# Asp37 and its acidic neighbours: reviewing a minibinder against a histidine kinase

Asp37 is the most distinctive residue of this site. It sits in a loop of the target, a histidine kinase (the sequence may cover only one domain of it), just after the helical residues Glu33, Glu34 and Asn35. Four residues on one helix of the binder converge on it. Nearby, the target adds more acid at Glu5 and Glu62, a basic residue at Lys105, and a milder patch made of Leu102, Thr103, Asn127 and Val128.

Target sequence: MTFEELKPKVLDILHHDDKIRDEKLLQICRLLEENVDYYDWVGFYFRNGDKEELVLGPYIGEPTDHTVIPFGKGICGQVAVSNKNFVVPDVKAQDNYIACSLTVKSEIVVPMFVDGKNIGQIDIDSNVLDPFTDLDERFLEFVNEEVAKIF

The binder is a 94-residue minibinder, and its second and third helices carry nearly all of the contact.

Starting binder sequence: NPLEMDPLDKLLEAKVKAGTATPEERAEYERRRARRHRLKVLKRKFLRALELMLEIAAQIAASPGDPARYEELRQGLIQYPQRAAERFAAKLAR

A model of the two together, with the target as the first chain:
């Protein structure tokens, strides 16, 4: 299933009137994890009000102890400050990596904006080395743009 | 073999391609196609998980010097297969 085939399914989930936001986000994580064979952990992190930290939102994958991530710490914390996509082809080569799982080899983090403000991010861990391309970045930007509309 | 098209899948595909499928037949074709894709993804992830467990075991065998690192790897080798098996079972039930 291609990213173009996944886009309408993302929209269908977001347009469900009878589901709360976190349930919609969980279903998006499930859709991505189940249909992309190198998306092994899919989750959202959100800014904790005015605090300089991210709080773990809905996710699918291995449990994690990183439920609160300070800004600037690790891959996710760096994206909270940089406001830019961060594609990590090999987490072992990354100095600021917070180990979540023994099996994770790569990571992509894409920030989410509401009215130009960085409110959070989607975080994808992969058990495959260097799997992410421009297609992943454009797709995850689409996901975050549509998710931002329900905030 | 749920990973491959069965005779009904082939019939539905032929009708969809010919433009003669009813809306119900098209929906059934897409449900079956989507389920086969999810099962293929699940199989690939399961096989990769087994390969990663072998990599962890090899790191344990090769690492004589750091007790904390050894214990971390040992706990991962115990806990991860149990959690992975539970998740795979839950996905198969859907």
């Amino acid at each position: 299933m291609t990213f173009e085939e996944l886009k309408p399914k993302v929209l269908d989930i977001l347009h469900h009137d009878d589901k709360i936001r976190d349930e919609k986000l969980l279903q998006i994580c499930r859709l991505l994890e189940e249909n992309v064979d190198y998306y092994d952990w899919v989750g959202f992190y959100f800014r904790n009000g005015d605090k300089e930290e991210l709080v773990l939102g809905p996710y699918i994958g291995e449990p994690t102890d990183h439920t609160v991530i300070p800004f600037g710490k690790g891959i996710c914390g760096q994206v909270a400050v940089s406001n830019k996509n961060f594609v990590v082809p090999d987490v072992k080569a990354q100095d600021n990596y917070i180990a979540c799982s023994l099996t994770v080899k790569s990571e992509i983090v894409v920030p989410m904006f509401v009215d130009g403000k960085n409110i959070g991010q989607i975080d994808i861990d992969s058990n495959v080395l260097d799997p992410f391309t421009d297609l992943d970045e454009r797709f995850l930007e689409f996901v975050n743009e549509e998710v931002a509309k329900i905030f | 073999n749920p990973l491959e098209m069965d005779p009904l899948d082939k019939l539905l595909e032929a009708k969809v391609k010919a433009g003669t499928a009813t809306p119900e037949e098209r929906a059934e074709y897409e449900r079956r196609r989507a389920r086969r894709h999810r099962l293929k993804v699940l199989k690939r992830k399961f096989l990769r998980a087994l390969e990663l467990m072998l990599e962890i075991a090899a790191q344990i065998a090769a690492s004589p010097g750091d007790p904390a690192r050894y214990e971390e790897l040992r706990q991962g080798l115990i806990q991860y297969p149990q959690r992975a098996a539970e998740r795979f079972a839950a996905k198969l039930a859907r």

In the starting model, binder helix 2 runs along the acidic stretch. Arg33 pairs with Glu5, His37 hydrogen-bonds to the backbone of Met1 and Asn35, Val41 rests on Glu34, Asn35 and Asp37, and Arg44 forms a salt bridge with Asp37. Lys45 pairs with Glu33 and also reaches backbone at Glu33, Val36 and Tyr39. Further along, Arg48 hydrogen-bonds to the backbone of Asp37, Leu52 and Ile56 cover the milder patch, and Glu55 pairs with Lys105. From helix 3, Tyr80, Arg83 and Arg87 meet Glu62, while Lys91 pairs with Glu33. Arg94, at the end of the chain, pairs with Glu34.

Nothing here comes from the bench: the structures are computed, and each effect is judged by how favorably a structure prediction model rates the interface.

## Tyrosine for Arg44, leucine for Lys45

This candidate puts tyrosine in place of Arg44 and leucine in place of Lys45, both on helix 2. My guess is that the pair weakens binding, and by a large margin. The parent sequence stays as it is. Arg44 packs against Asp37 and pairs with it, while Lys45 pairs with Glu33 and holds nearby backbone. With both replaced, the model no longer places the binder with confidence. A likely reason is that two positive charges leave an acidic surface at once, though the pair cannot say which loss matters more.

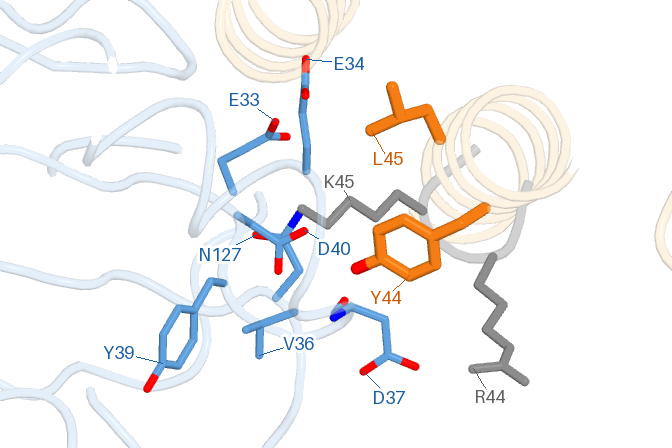
Tyrosine in place of Arg44 and leucine in place of Lys45, near target residues Glu33, Asp37 and Tyr39; the old side chains are gray, the new ones orange and the target's residues blue. Throughout, dashed lines are the polar contacts of just the one model drawn; the text counts only contacts that most of the models share.

## Glutamate for Val41, histidine for Lys91

Here glutamate takes the place of Val41 on helix 2, and histidine the place of Lys91 on helix 3. From what the model says, this combination likely diminishes binding severely, so the parent sequence is kept. Val41 lies against the target's Glu34, Asn35 and Asp37, and Lys91 forms a salt bridge with Glu33. No trustworthy placement survives the change. Glutamate probably suits this spot badly because it brings negative charge toward two acids, but the loss of Lys91 may contribute as well.

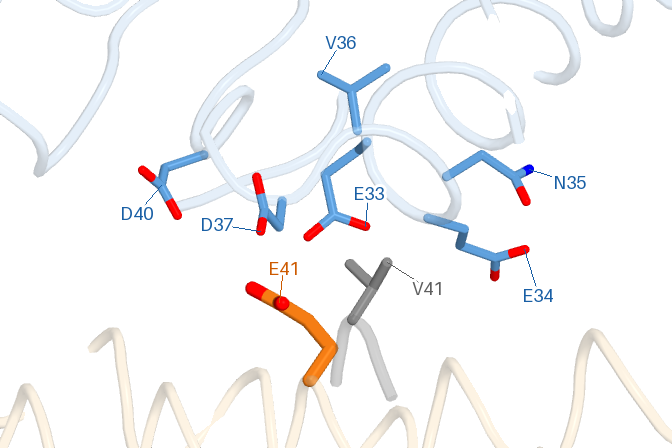
Glutamate in place of Val41, with target residues Glu33, Glu34, Asn35 and Asp37 nearby.

## Glutamate for Leu52, phenylalanine for Glu55

The next candidate carries glutamate in place of Leu52 and phenylalanine in place of Glu55. With these mutations, the predicted hold of the binder on the target loosens drastically, and neither goes forward. Leu52 packs on the target's Thr103 and Asn127, and Glu55 pairs with Lys105. The model cannot settle on a docked arrangement for the new version. The swap puts charge where a greasy side chain sat and removes charge where Lys105 had a partner, which plausibly hurts on both counts; the two effects are not separated.

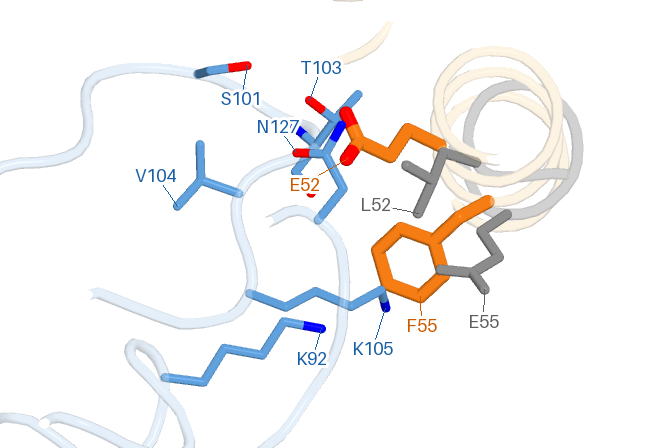
Glutamate in place of Leu52 and phenylalanine in place of Glu55, near target residues Thr103, Lys105 and Asn127.

## Serine for Val41, arginine for Lys45

This candidate has serine in place of Val41 and arginine in place of Lys45. My guess is that the double mutation weakens binding, again by a wide margin, and the parent sequence remains. Val41 gives up its packing surface over Glu34, Asn35 and Asp37 for a smaller, polar side chain. Arginine keeps the positive charge of Lys45 but is larger. The predicted pose loses its reliability all the same. This hints that charge alone may not satisfy position 45, although the serine could be to blame instead.

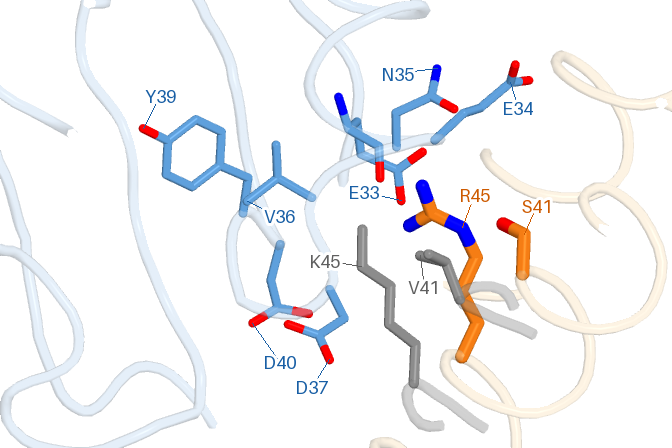
Serine in place of Val41 and arginine in place of Lys45, near target residues Glu33, Glu34, Asp37 and Tyr39.

## Alanine for Pro81

Now a single mutation on helix 3: alanine in place of Pro81. From what the model says, it likely enhances binding, and this candidate becomes the new parent sequence. Neither the proline nor the alanine has a steady contact with the target, so the gain does not come from a new touch at this position. Proline fits poorly inside helices and alanine fits well, so a better-formed helix 3 is a reasonable inference.

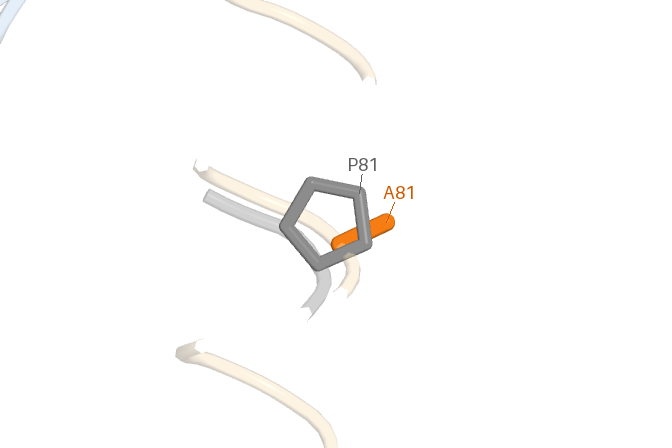
Alanine in place of Pro81, with no target residue close enough to be drawn.

## Histidine for Arg35, asparagine for Asp66

Working from the Pro81-to-alanine parent, this candidate puts histidine in place of Arg35 on helix 2 and asparagine in place of Asp66 in a loop. With the two together, the binder's modelled hold on the target loosens greatly, and the parent is unchanged. Neither original residue steadily touches the target, yet the model loses confidence in the whole pose. The contacts offer no explanation, and the pair leaves open which mutation is responsible.

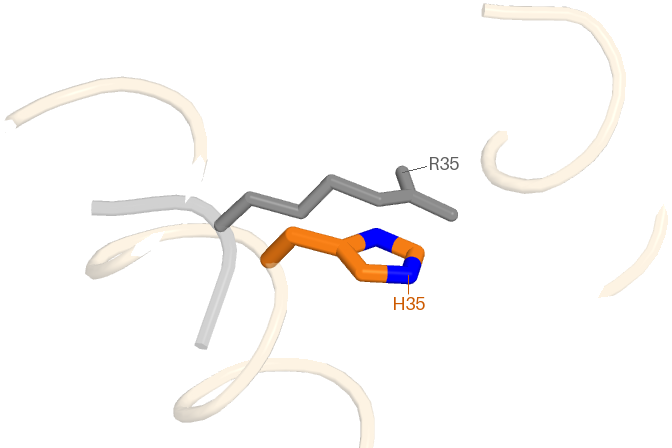
Histidine in place of Arg35, with no target residue close enough to be drawn.

## Proline for Met5

Proline replaces Met5, in the loop near the start of the binder. My guess is that this leaves binding essentially unchanged, and the candidate is not carried forward. Met5 has no steady contact with the target, and neither does the proline. That fits a position away from the interface, in a loop where proline is easily tolerated.

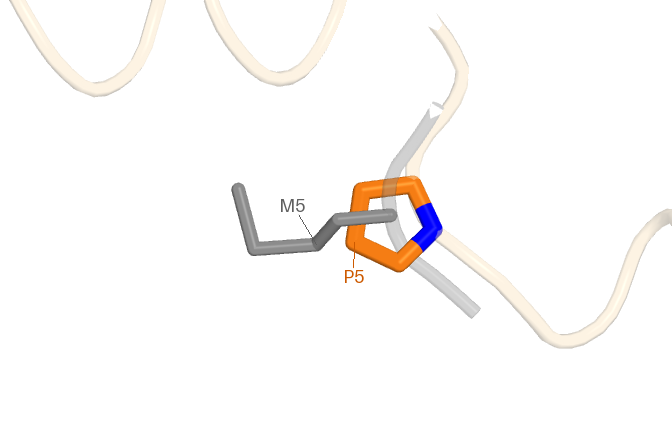
Proline in place of Met5, with no target residue close enough to be drawn.

## Aspartate for Glu55, proline for Arg83

In this candidate, aspartate stands in place of Glu55 on helix 2 and proline in place of Arg83 on helix 3. From what the model says, the combination likely diminishes binding by a large amount, so the parent sequence holds. Glu55 pairs with the target's Lys105; aspartate has the same charge on a shorter side chain. Arg83 packs on Glu62 and Pro63 and pairs with Glu62, none of which proline can replace with charge. The computed complex is no longer dependable. Proline inside a helix is the more obvious suspect, but the test does not isolate it.

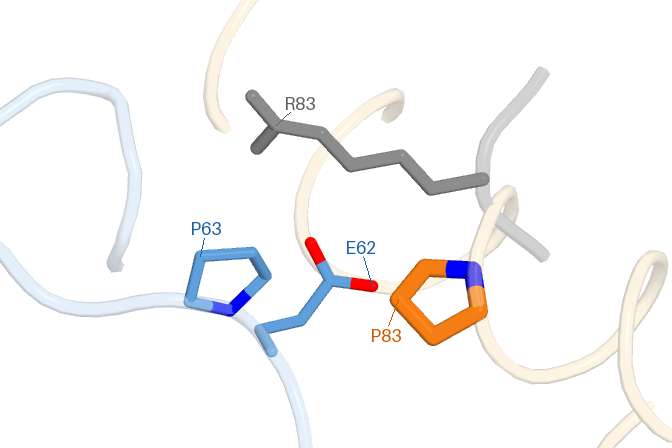
Proline in place of Arg83, beside target residues Glu62 and Pro63.

## Asparagine for Asp66

Asparagine in place of Asp66 now appears by itself. With this one mutation, the predicted grip on the target loosens greatly, and the parent sequence stays. So this change is enough to upset the model without any help from Arg35, whose own effect remains unknown. Asp66 has no steady target contact, and the contacts do not explain the result. The negative charge may matter within the binder itself, since asparagine is close in size but neutral.

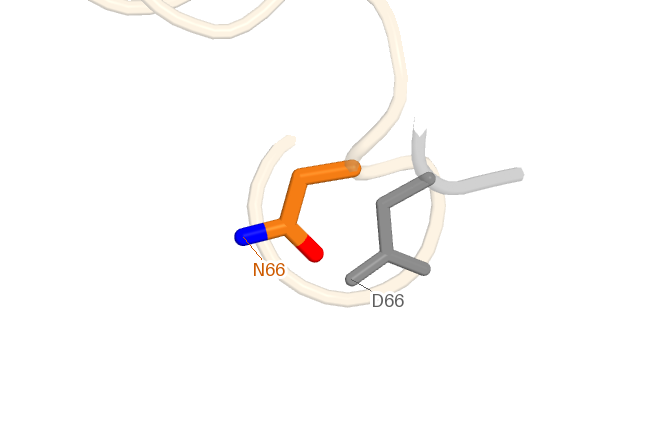
Asparagine in place of Asp66, with no target residue close enough to be drawn.

## Proline for Met5, serine for Ala34

Proline in place of Met5 returns, joined by serine in place of Ala34 on helix 2. My guess is that the pair leaves binding about where it was, and neither mutation is adopted. Ala34 has only a glancing contact with the target's Met1, while Ser34 gains a hydrogen bond to Lys9. That bond brings no visible benefit, perhaps because one polar contact counts for little beside the salt bridges around it.

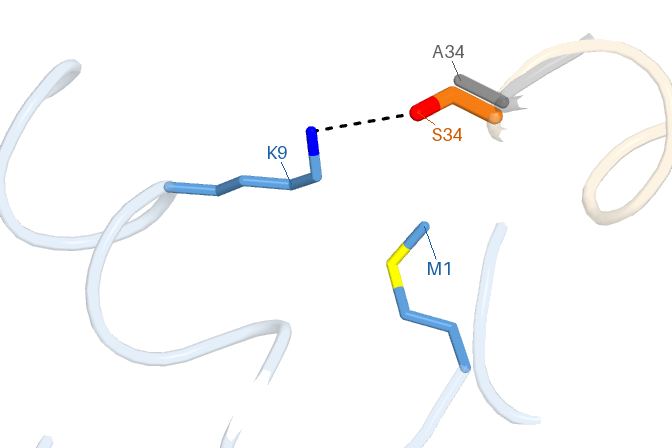
Serine in place of Ala34, near target residues Met1 and Lys9.

## Glutamine for Ala49, isoleucine for Met53

This candidate places glutamine at Ala49 and isoleucine at Met53, both on helix 2. From what the model says, the pair likely enhances binding, and both mutations join the parent sequence. None of the four side chains involved has a steady target contact. The differences appear elsewhere: Tyr80 now packs on Leu102 and hydrogen-bonds to Thr103, and Arg87 packs on Gly61, while Glu55 loses its salt bridge with Lys105. The reason may be a small resettling of the helices, but the contacts do not prove it or divide the credit.

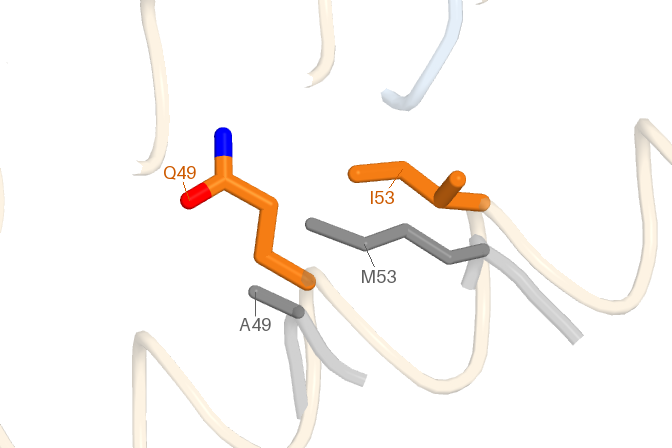
Glutamine in place of Ala49 and isoleucine in place of Met53, with no target residue close enough to be drawn.

## Phenylalanine for Val41 and for Lys45

On the updated parent, phenylalanine goes in at both Val41 and Lys45. With both in place, the binder's expected hold on the target loosens by a wide margin, and the parent is retained. This time the model does give a pose, but a shifted one. Phe41 packs on Glu33 and Glu34, leaving Asn35 and Asp37, and Phe45 makes only a faint contact with Glu33. His37 also loses its hydrogen bonds to the backbone of Met1 and Asn35. Glu55 regains Lys105, which does not compensate. Two bulky aromatics are probably a poor answer to an acidic surface that had been met by a lysine.

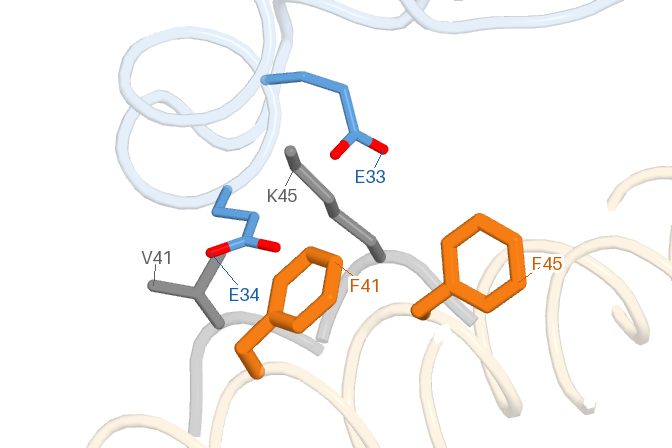
Phenylalanine in place of Val41 and Lys45, near target residues Glu33 and Glu34.

## Tyrosine for Arg83

Tyrosine alone replaces Arg83 on helix 3. My guess is that it weakens binding, clearly though not drastically, and the parent sequence stands. Arg83 packs on Glu62 and Pro63 and pairs with Glu62; Tyr83 keeps only the packing on Glu62. Tyr80 also loses its contacts with Glu62 and Leu102 and its hydrogen bond to Thr103, although Arg87 gains a salt bridge with Glu33. The likeliest reason is the missing positive charge opposite Glu62.

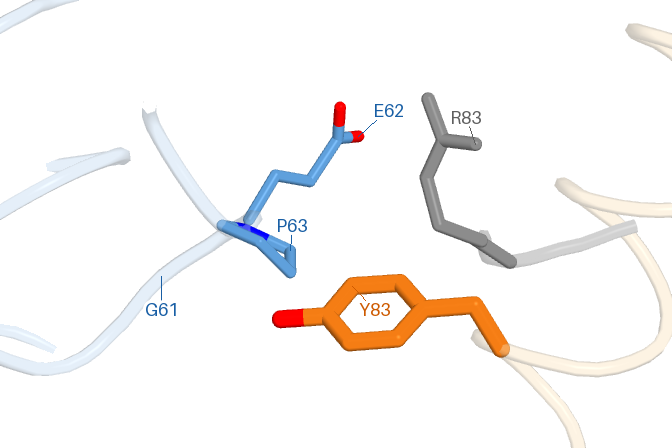
Tyrosine in place of Arg83, near target residues Gly61, Glu62 and Pro63.

## Methionine for Lys45, proline for Lys91

Here methionine replaces Lys45 and proline replaces Lys91. From what the model says, the two together likely diminish binding very strongly, and the parent sequence is kept. Each lysine pairs with the target's Glu33, and Lys45 also holds backbone nearby. Without them, no convincing pose emerges. Glu33 loses both of its positive partners, a sensible reason for the drop, though proline's poor fit in a helix could add to it.

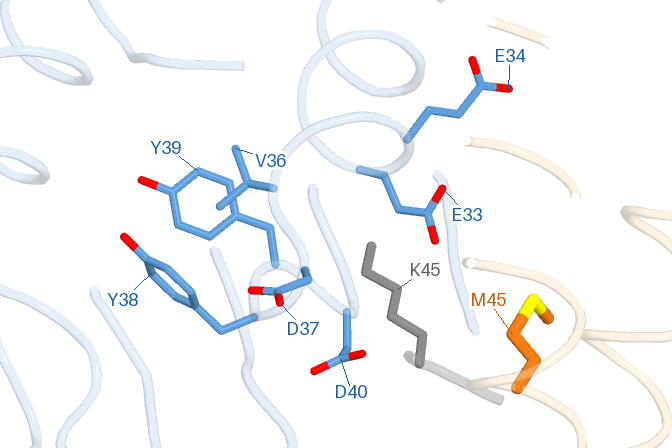
Methionine in place of Lys45, near target residues Glu33, Val36, Asp37 and Tyr39.

## Asparagine for Arg38, leucine for Lys91

This candidate has asparagine in place of Arg38 and leucine in place of Lys91. With the pair, the modelled grip loosens plainly, and the parent goes on unchanged. Arg38 packs on Glu34, but Asn38 only grazes Glu34 and Asn35. Leu91 gives up the salt bridge with Glu33 for a slight touch on Glu34. Gln49 picks up contacts with Thr103 and Asn127, while Tyr80 loses those with Leu102 and Thr103. Removing two positive charges from beside two glutamates probably costs more than the glutamine returns.

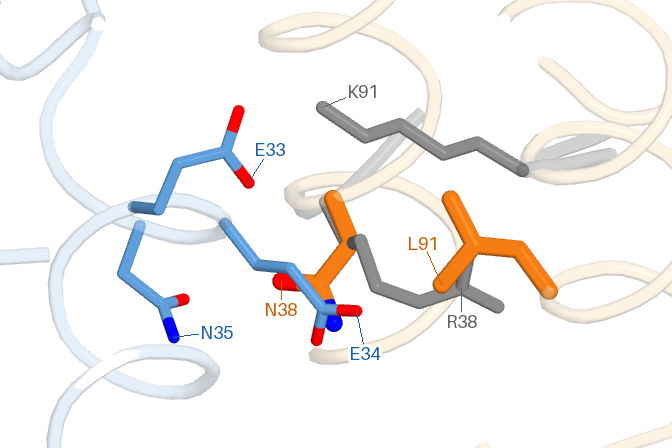
Asparagine in place of Arg38 and leucine in place of Lys91, near target residues Glu33, Glu34 and Asn35.

## Arginine for Lys45, methionine for Leu77

Arginine in place of Lys45 comes back, now with methionine in place of Leu77 on helix 3. My guess is that this combination weakens binding heavily, so it is set aside. Leu77 has only a marginal contact with Leu102, and methionine is also nonpolar. Lys45 has much more at stake around Glu33 and Asp37, and the model again fails to commit to a pose. Arginine's larger size may not suit position 45, but no candidate tests it alone.

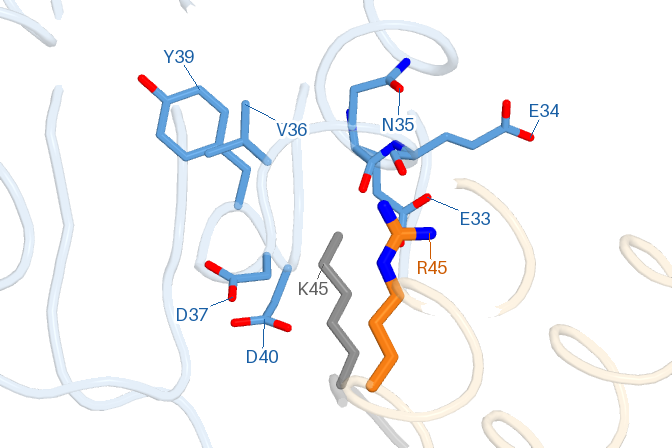
Arginine in place of Lys45, near target residues Glu33, Asp37 and Tyr39.

## Arginine for Tyr70, asparagine for Phe88

The last candidate puts arginine in place of Tyr70 and asparagine in place of Phe88, both on helix 3. From what the model says, the pair likely enhances binding, and both mutations are kept. Neither position has a steady target contact before or after. Elsewhere, Glu55 regains its salt bridge with Lys105, Ile56 packs on Thr103 and Leu77 packs on Leu102. Against that, Arg48 no longer packs on Asn127, and Tyr80 loses Leu102 and its hydrogen bond to Thr103. Trading aromatic surface for polar side chains away from the target may suit the binder itself, but that is only an inference.

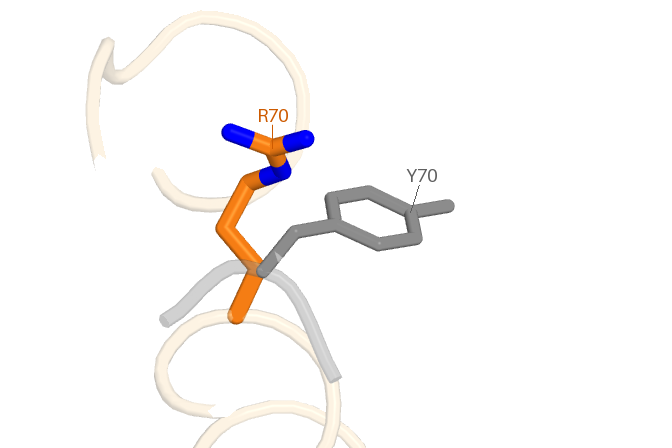
Arginine in place of Tyr70, with no target residue close enough to be drawn.

## The final sequence

The best design carries alanine at 81, glutamine at 49, isoleucine at 53, arginine at 70 and asparagine at 88. It is predicted to be far better than the starting design, with a confidently modelled interface.

Final binder sequence: NPLEMDPLDKLLEAKVKAGTATPEERAEYERRRARRHRLKVLKRKFLRQLELILEIAAQIAASPGDPARREELRQGLIQYAQRAAERNAAKLAR

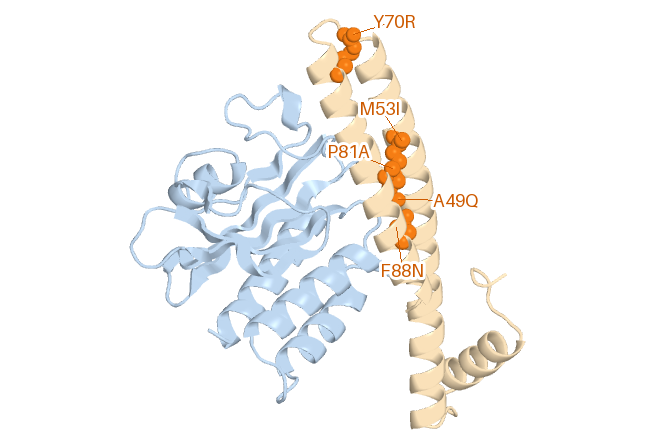
The whole final complex, with the target pale blue, the binder pale orange and the side chains that differ from the start shown as orange spheres.

## What this target wants from a binder

The predictions favor a helix that meets the acidic stretch with positive charge. Lys45 is the position to protect first: leucine, arginine, phenylalanine and methionine all accompany large predicted losses there, though always beside a second mutation. Arg44 and Lys91 also pair with target acids and are best left basic, with the same caution about paired tests. Arg83 has firmer support, since tyrosine alone costs predicted binding opposite Glu62.

Between these charges, Val41 looks best left as a compact, nonpolar side chain; glutamate, serine and phenylalanine all appear in failing pairs. Leu52 and Ile56 suit the milder patch around Leu102, Thr103 and Asn127, where a buried-in acid is a poor bet. Glu55 is a sensible partner for Lys105, but one improved candidate lacks that salt bridge, so it seems helpful rather than essential.

Away from the interface, the model rewards replacing the proline within helix 3 and accepts changes at 49, 53, 70 and 88 in the pairs tested. Distance from the target is no guarantee of safety, however: Asp66 touches nothing on the target, yet changing it alone brings a large predicted loss. The advice is to keep the basic residues facing the acids, avoid adding acid or bulk at position 41, and leave Asp66 alone.